# Designing a minibinder for a HicB-like antitoxin

The target is a HicB-like antitoxin of toxin-antitoxin system domain-containing protein from Pseudomonadota.

Target sequence: MLSYPVILTPDTNGTLLVTCPDLPEVTTFGEDEAEALARAVDALETMIAARIDDREDVPLPSEPGEGQRAVRLSALTAAKVLLYAEMRAQGVRKAELARRLHWHMPQVDRLIDLNHASRLDQIEAALAALGKRLDVTVKAA

Starting binder sequence: EEKKKLRKAKRYLMRFLAAMAQGDEEEAEKALEKAKEVAKESPEAMIKVLKDYAEKFGGLFGKALDKFLEVMKEALKQ

Here is the predicted structure of the unmutated complex.
């Protein structure tokens, strides 16, 4: 599970500005706290996807500071981001991962494409090829 | 496909606003140039994003947003 801290700042027109200390390019807003947090998910996904497209590092979340809220990415998005982060950590490029899995490159492309609804078993197979596994926990809301 | 175009337009608007807030003029210029490309490729998506931000942002980013809007209006005329 990936939860990023966000900062909600009241704007002059009564809206809330949303920024993220771990991803400085995240800039969005909401008319109230609920909308601001919902729009923060889309903004985070947008900018994380942009970093993946540019083959850049995606910073892992910090702990929230005083007064900061946390925004949780969906389980599927989190799994894709963690797969990408593990590929970066091991220096394993898409072509090498595809070779290990006996897959074609587009299958790997889709696993790290945050706009694609990937199958969980394929994400698990890719992580296993990197020597990793997912652990899943259900928590109270 | 429409959601992808909207996110691409938002990507460069967000990068521009953040760069302006940090005083990073070089990054702001890069984001602005990429936004011009998006405006040419997907003018309707850029217009939707600009309307959304212009209707809801207050004064904290007012000058930066005004600059972005001005440049995009000129790019969209072409």
């Amino acid at each position: 599970m990936l939860s990023y801290p966000v900062i909600l700042t009241p704007d002059t027109n009564g809206t809330l500005l949303v920024t993220c200390p771990d991803l400085p390019e995240v800039t969005t807003f909401g008319e109230d706290e609920a909308e601001a947090l919902a729009r923060a998910v889309d903004a985070l996904e947008t900018m994380i996807a942009a970093r993946i497209d540019d083959r850049e590092d995606v910073p892992l979340p910090s702990e929230p500071g005083e007064g900061q809220r946390a925004v949780r990415l969906s389980a599927l998005t989190a799994a894709k981001v963690l797969l990408y982060a593990e590929m970066r950590a091991q220096g394993v490029r898409k072509a090498e991962l595809a070779r290990r899995l006996h897959w074609h490159m587009p299958q790997v492309d889709r696993l790290i494409d945050l706009n694609h609804a990937s199958r969980l078993d394929q994400i698990e197979a890719a992580l296993a090829a990197l020597g990793k596994r997912l652990d899943v926990t259900v928590k109270a809301a | 496909e429409e959601k992808k175009k909207l996110r691409k337009a938002k990507r460069y608007l967000m990068r521009f606003l953040a760069a302006m807030a940090q005083g990073d003029e070089e990054e702001a210029e890069k984001a602005l140039e990429k936004a011009k490309e998006v405006a040419k490729e997907s003018p309707e998506a850029m217009i939707k994003v600009l309307k959304d931000y212009a209707e809801k942002f207050g004064g904290l980013f007012g000058k930066a947003l005004d600059k972005f809007l001005e440049v995009m209006k000129e790019a969209l005329k072409q």

All structures and outcomes here are computed predictions, not measurements.

## G59E

Problem: Is G59E predicted to harm or help the complex?

Solution: It is predicted to help, and becomes the running best. In the binder's loop, Glu59 keeps glycine's backbone hydrogen bonds to target Asp11 and Thr12 and adds packing against Thr12. Binder Arg15 also gains a salt bridge to target Asp54. Both additions may contribute.

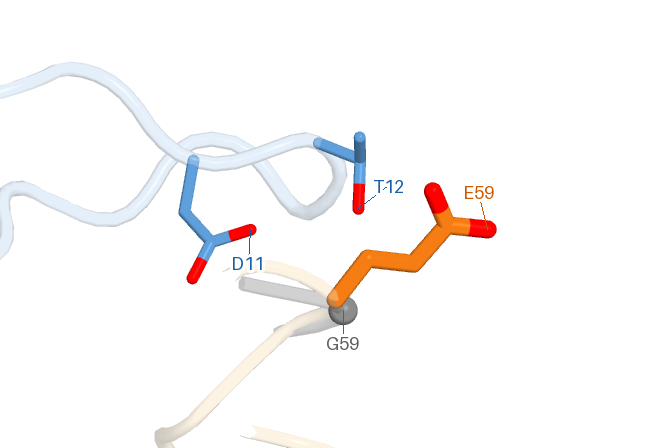
G59E beside target Asp11 and Thr12, with the old residue gray, the new orange and the target's residues blue. Each close-up shows one of several predicted models, with close polar atoms joined by dashes; the text follows the consensus of the predictions, so the two can differ.

## K4R+L60I

Problem: True or false: K4R+L60I weakens predicted binding.

Solution: False, predicted binding strengthens, and both mutations carry forward. In helix 1, binder Lys4 only grazes target Asp113 and Asn115, whereas Arg4 forms a salt bridge with the first and rests against the second. Binder Ile60 keeps leucine's contacts with target Asp11 and Leu17 but loses Thr9. This variant cannot separate the two effects.

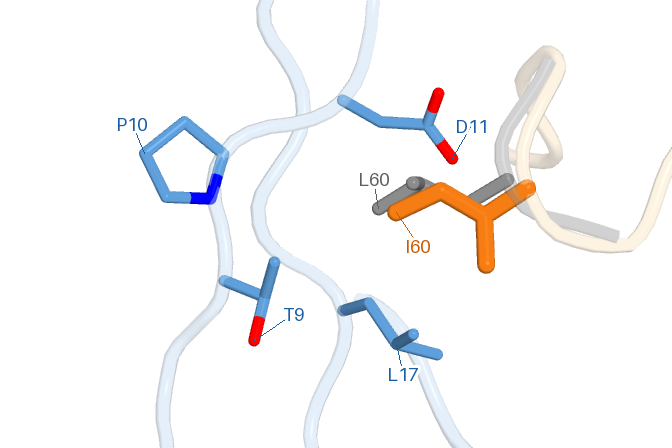
L60I beside target Thr9, Asp11 and Leu17.

## F57I

Problem: Can you tell whether F57I damages the modelled interface?

Solution: Predicted binding holds, and the running best stays. Binder loop residue 57 loses its backbone hydrogen bond to target Asn13 but still touches target Phe29, a contact that apparently needs no aromatic ring from the binder.

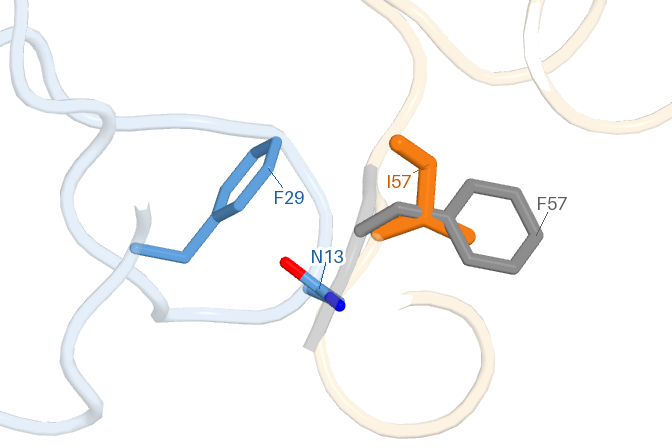
F57I beside target Asn13 and Phe29.

## R15K

Problem: What happens to predicted binding in the R15K variant?

Solution: It likely stays put, and Arg15 is retained. From binder helix 1, either side chain lies against target Met47 and pairs with target Asp54, so either long, positive residue seems adequate.

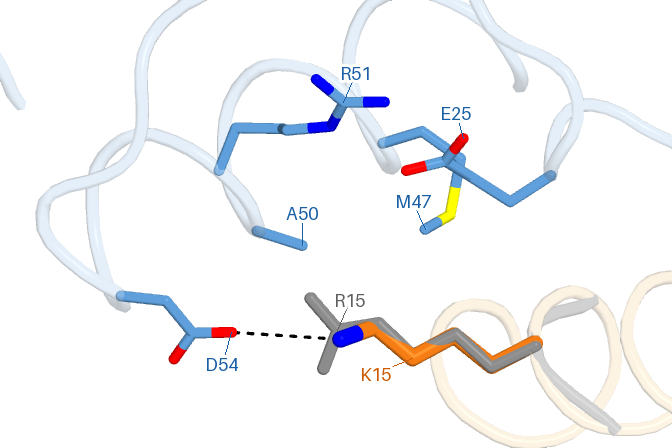
R15K with nearby target residues, including Met47 and Asp54.

## M14K+G58I

Problem: Is M14K+G58I predicted to bind more strongly than the running best?

Solution: No, it is predicted to be far weaker and is dropped. Binder Met14, in helix 1, nestles among target Val26, Thr27, Ala43, Thr46 and Met47, while loop Gly58 only skims the target. The variant cannot be placed reliably, so its contacts are unknown. Burying a charge or straining the loop could each be responsible.

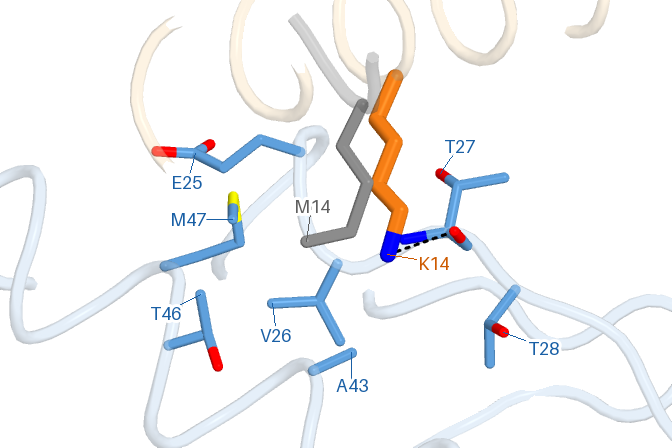
M14K with nearby target residues, including Val26, Thr27, Ala43, Thr46 and Met47.

## E70K

Problem: Is E70K expected to be harmful or helpful?

Solution: Neither; it is roughly neutral in the prediction and is not kept. Binder position 70, in helix 4, makes no lasting target contact with either charge, which probably explains the indifference.

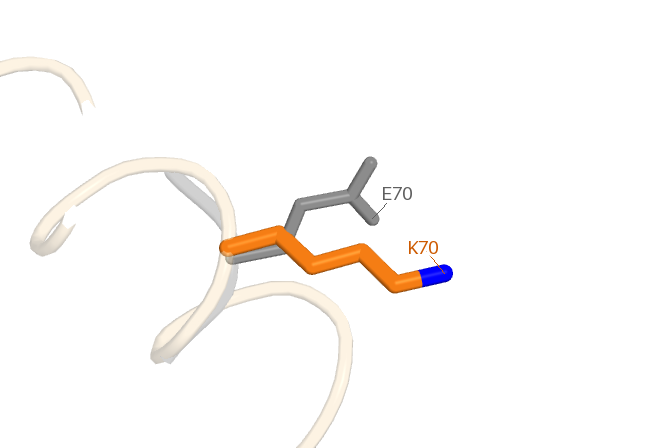
E70K, with no target residue near enough to draw.

## R4K+I60M

Problem: True or false: R4K+I60M makes a weaker predicted binder.

Solution: True, predicted binding weakens, and the running best stands. Binder Lys4 keeps the salt bridge to target Asp113 but loses arginine's packing against Asn115. Binder Met60 reaches target Thr9 but loses the backbone hydrogen bond to Asp11. Either loss could matter.

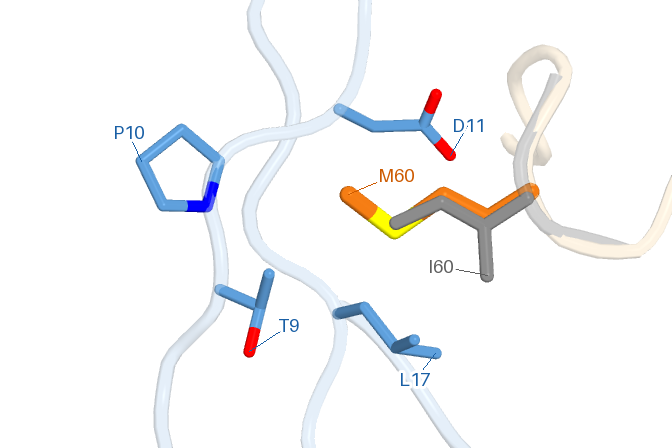
I60M beside target Thr9, Asp11 and Leu17.

## R11K

Problem: Can you tell whether R11K damages the modelled interface?

Solution: Predicted binding suffers, so Arg11 stays. This binder helix 1 arginine touches target Ala50 and pairs with Asp53. Lysine keeps Ala50, adds target Glu25 and pairs instead with target Asp54 and Glu56. Binder Lys56 also loses its bridge to target Glu31. Arginine's broad charged group may fit better, though the contacts alone do not settle why.

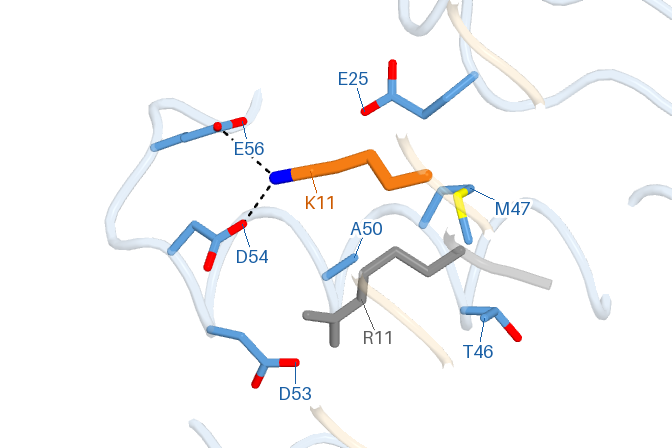
R11K with nearby target residues, including Ala50, Asp53, Asp54 and Glu56.

## R7Y+K56E

Problem: What happens to predicted binding with R7Y+K56E?

Solution: It falls sharply, and both mutations are discarded. Binder Arg7, in helix 1, forms salt bridges with target Asp42 and Glu45, as binder Lys56, in helix 3, does with target Glu31 and Glu35. No dependable arrangement emerges for the variant. Removing one positive charge and reversing another probably suits this acidic surface poorly, but neither effect is isolated.

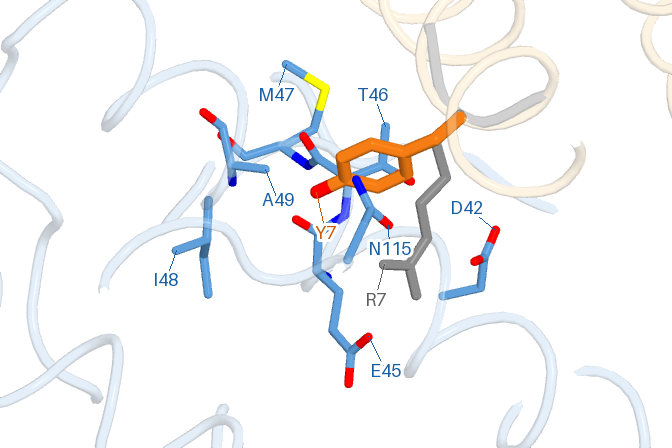
R7Y laid onto the earlier design's pose, near target Asp42, Glu45, Thr46 and Asn115.

## L17H

Problem: Is L17H a stronger predicted binder than the running best?

Solution: No, it is predicted to be weaker and is set aside. Both side chains reach from binder helix 1 to target Thr27, but with histidine, binder Ile60 loses target Leu17 and binder Lys56 loses bonds to target Thr15 and Glu31. The polar ring may unsettle the surrounding fit.

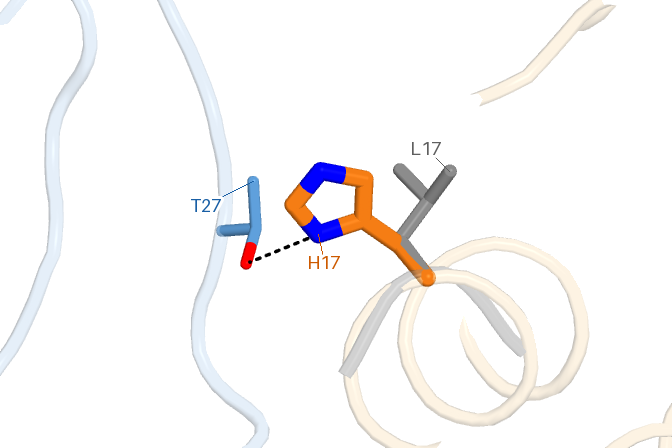
L17H beside target Thr27.

## K63E

Problem: Is K63E predicted to harm or help the complex?

Solution: Neither, so the running best is unchanged. At this binder helix 4 position, neither lysine nor glutamate engages the target consistently, so the charge seems to matter little.

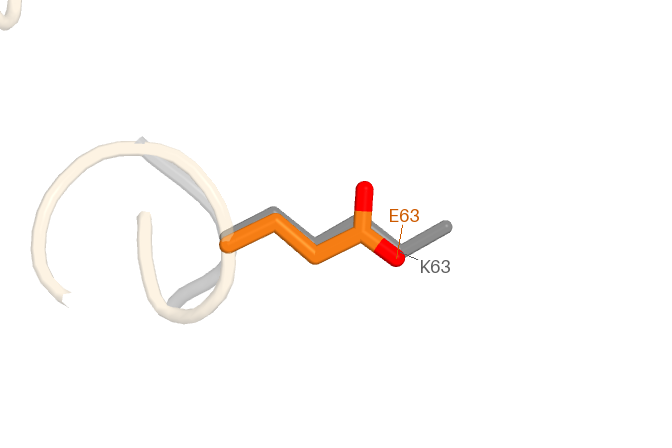
K63E, with no target residue within drawing range.

## G58I

Problem: True or false: G58I alone weakens predicted binding.

Solution: True, it becomes far weaker in the prediction, and Gly58 stays. Glycine brushes target Asp11, Thr12, Asn13 and Phe29, while isoleucine finds no stable contact. The binder shifts, and its Arg7 trades target Asp42 for Asp53. The loop may need a backbone shape that glycine allows and branched isoleucine resists. This could account for the M14K+G58I result, leaving M14K's own effect unknown.

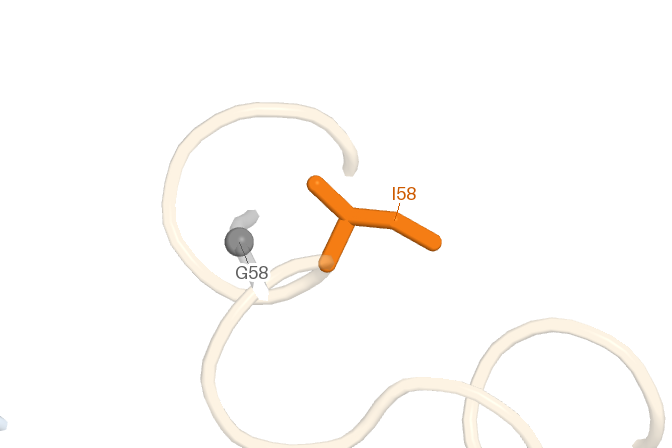
G58I with the old binder laid onto the new pose and no target residue close enough to draw.

## E27K+I60L

Problem: Can you tell whether E27K+I60L damages the modelled interface?

Solution: Binding is expected to hold, and neither mutation is adopted. Binder position 27, in helix 2, has no persistent target contact either way, and binder Leu60 matches isoleucine's contacts with target Asp11 and Leu17. This hints, without proof, that K4R drives the earlier K4R+L60I gain.

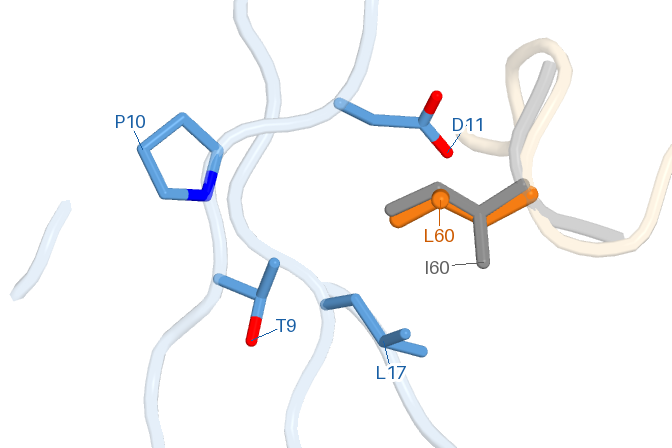
I60L beside target Thr9, Asp11 and Leu17.

## F57S

Problem: What happens to predicted binding in the F57S variant?

Solution: It likely goes up, making this the running best. Binder Ser57 still touches target Phe29 but lacks phenylalanine's backbone hydrogen bond to Asn13. Binder Phe61 now reaches Phe29, while binder Lys56 leaves it. Since isoleucine here is neutral, serine's small size or polarity may be what lets the loop settle better.

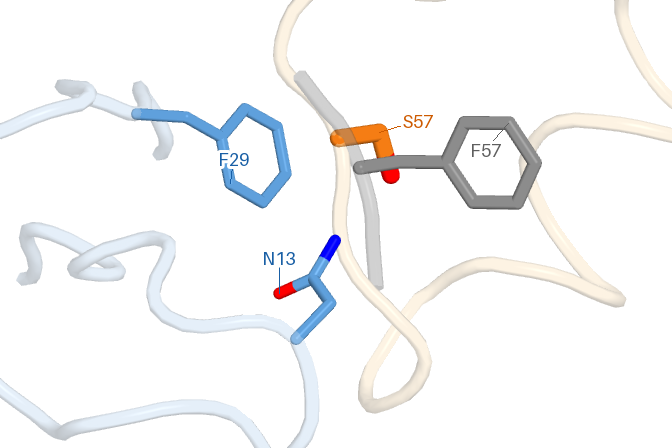
F57S beside target Asn13 and Phe29.

## K10Y+I60F

Problem: Is K10Y+I60F expected to bind more strongly than the running best?

Solution: No, predicted binding is far weaker, and the pair is dropped. In binder helix 1, Tyr10 gives up lysine's salt bridge to target Asp42 and merely grazes Arg39. Binder Phe60 still touches target Leu17 and keeps the backbone bond to Asp11, but no longer packs against Asp11. Lost charge, added bulk or both may be responsible.

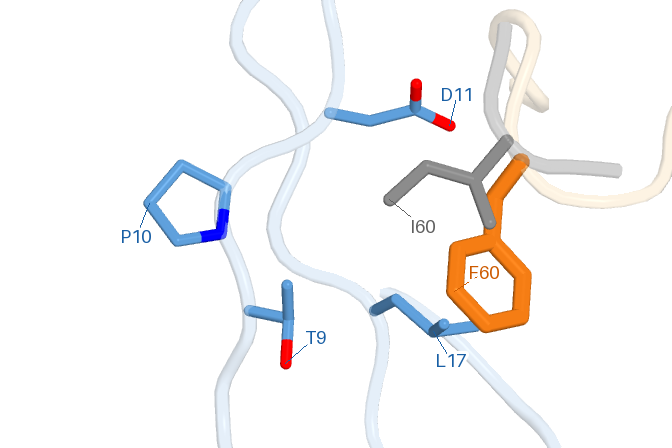
I60F beside target Thr9, Asp11 and Leu17.

## M14E

Problem: Is M14E predicted to be harmful or helpful?

Solution: It is very harmful in the prediction, so Met14 stays. Binder Glu14 gains a hydrogen bond to target Thr27's backbone but loses methionine's packing against Val26, Ala43 and Thr46. Binder Arg11 and Arg15 also lose their salt bridges. The new bond probably cannot repay the cost of placing a negative charge in a largely nonpolar patch ringed by acids.

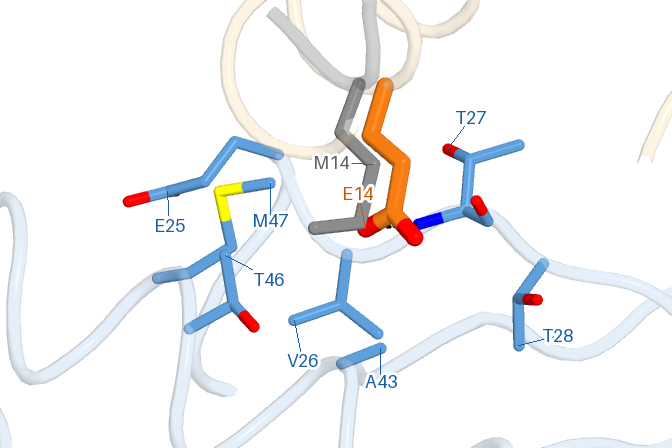
M14E with nearby target residues, including Val26, Thr27, Ala43, Thr46 and Met47.

## The final design and what the target wants

The overall best design carries K4R+F57S+G59E+L60I and is predicted to bind far better than the starting design, with a confidently modelled interface.

Final binder sequence: EEKRKLRKAKRYLMRFLAAMAQGDEEEAEKALEKAKEVAKESPEAMIKVLKDYAEKSGEIFGKALDKFLEVMKEALKQ

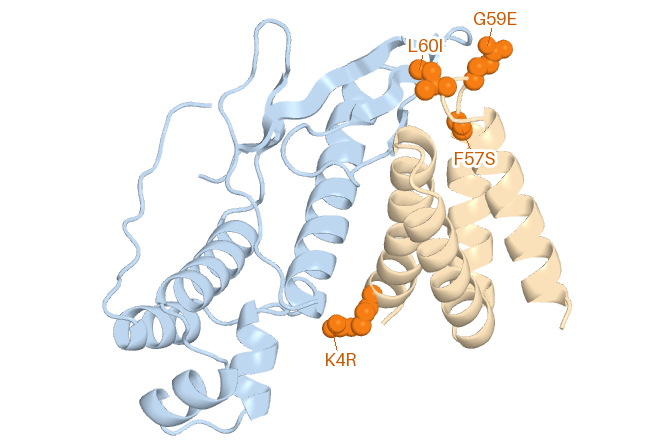
The final complex, with the target pale blue, the binder pale orange and the mutated side chains as orange spheres.

The predictions favor a hydrophobic center surrounded by positive charge. On binder helix 1, Met14 covers the target patch around Thr27 and Met47, with nonpolar Leu17 alongside. Binder Arg4, Arg7, Lys10, Arg11 and Arg15 meet the target's acidic residues. Position 11 prefers arginine, while 15 also accepts lysine. On helix 3, binder Lys56 pairs with target Glu31 and Glu35. Binder Asp52 pairs with target Arg39 and binder Tyr53 lies against target Phe29, though neither is tested by mutation.

In the binder's loop, the predictions favor small serine at 57, glycine at 58, glutamate at 59 and isoleucine or leucine at 60, with Phe61 resting against target Leu17, Thr27 and Phe29. They disfavor glutamate at 14, histidine at 17 and isoleucine at 58. Paired mutations also caution against removing the positive charges at 7, 10 and 56, while charge reversals away from the interface offer no predicted gain.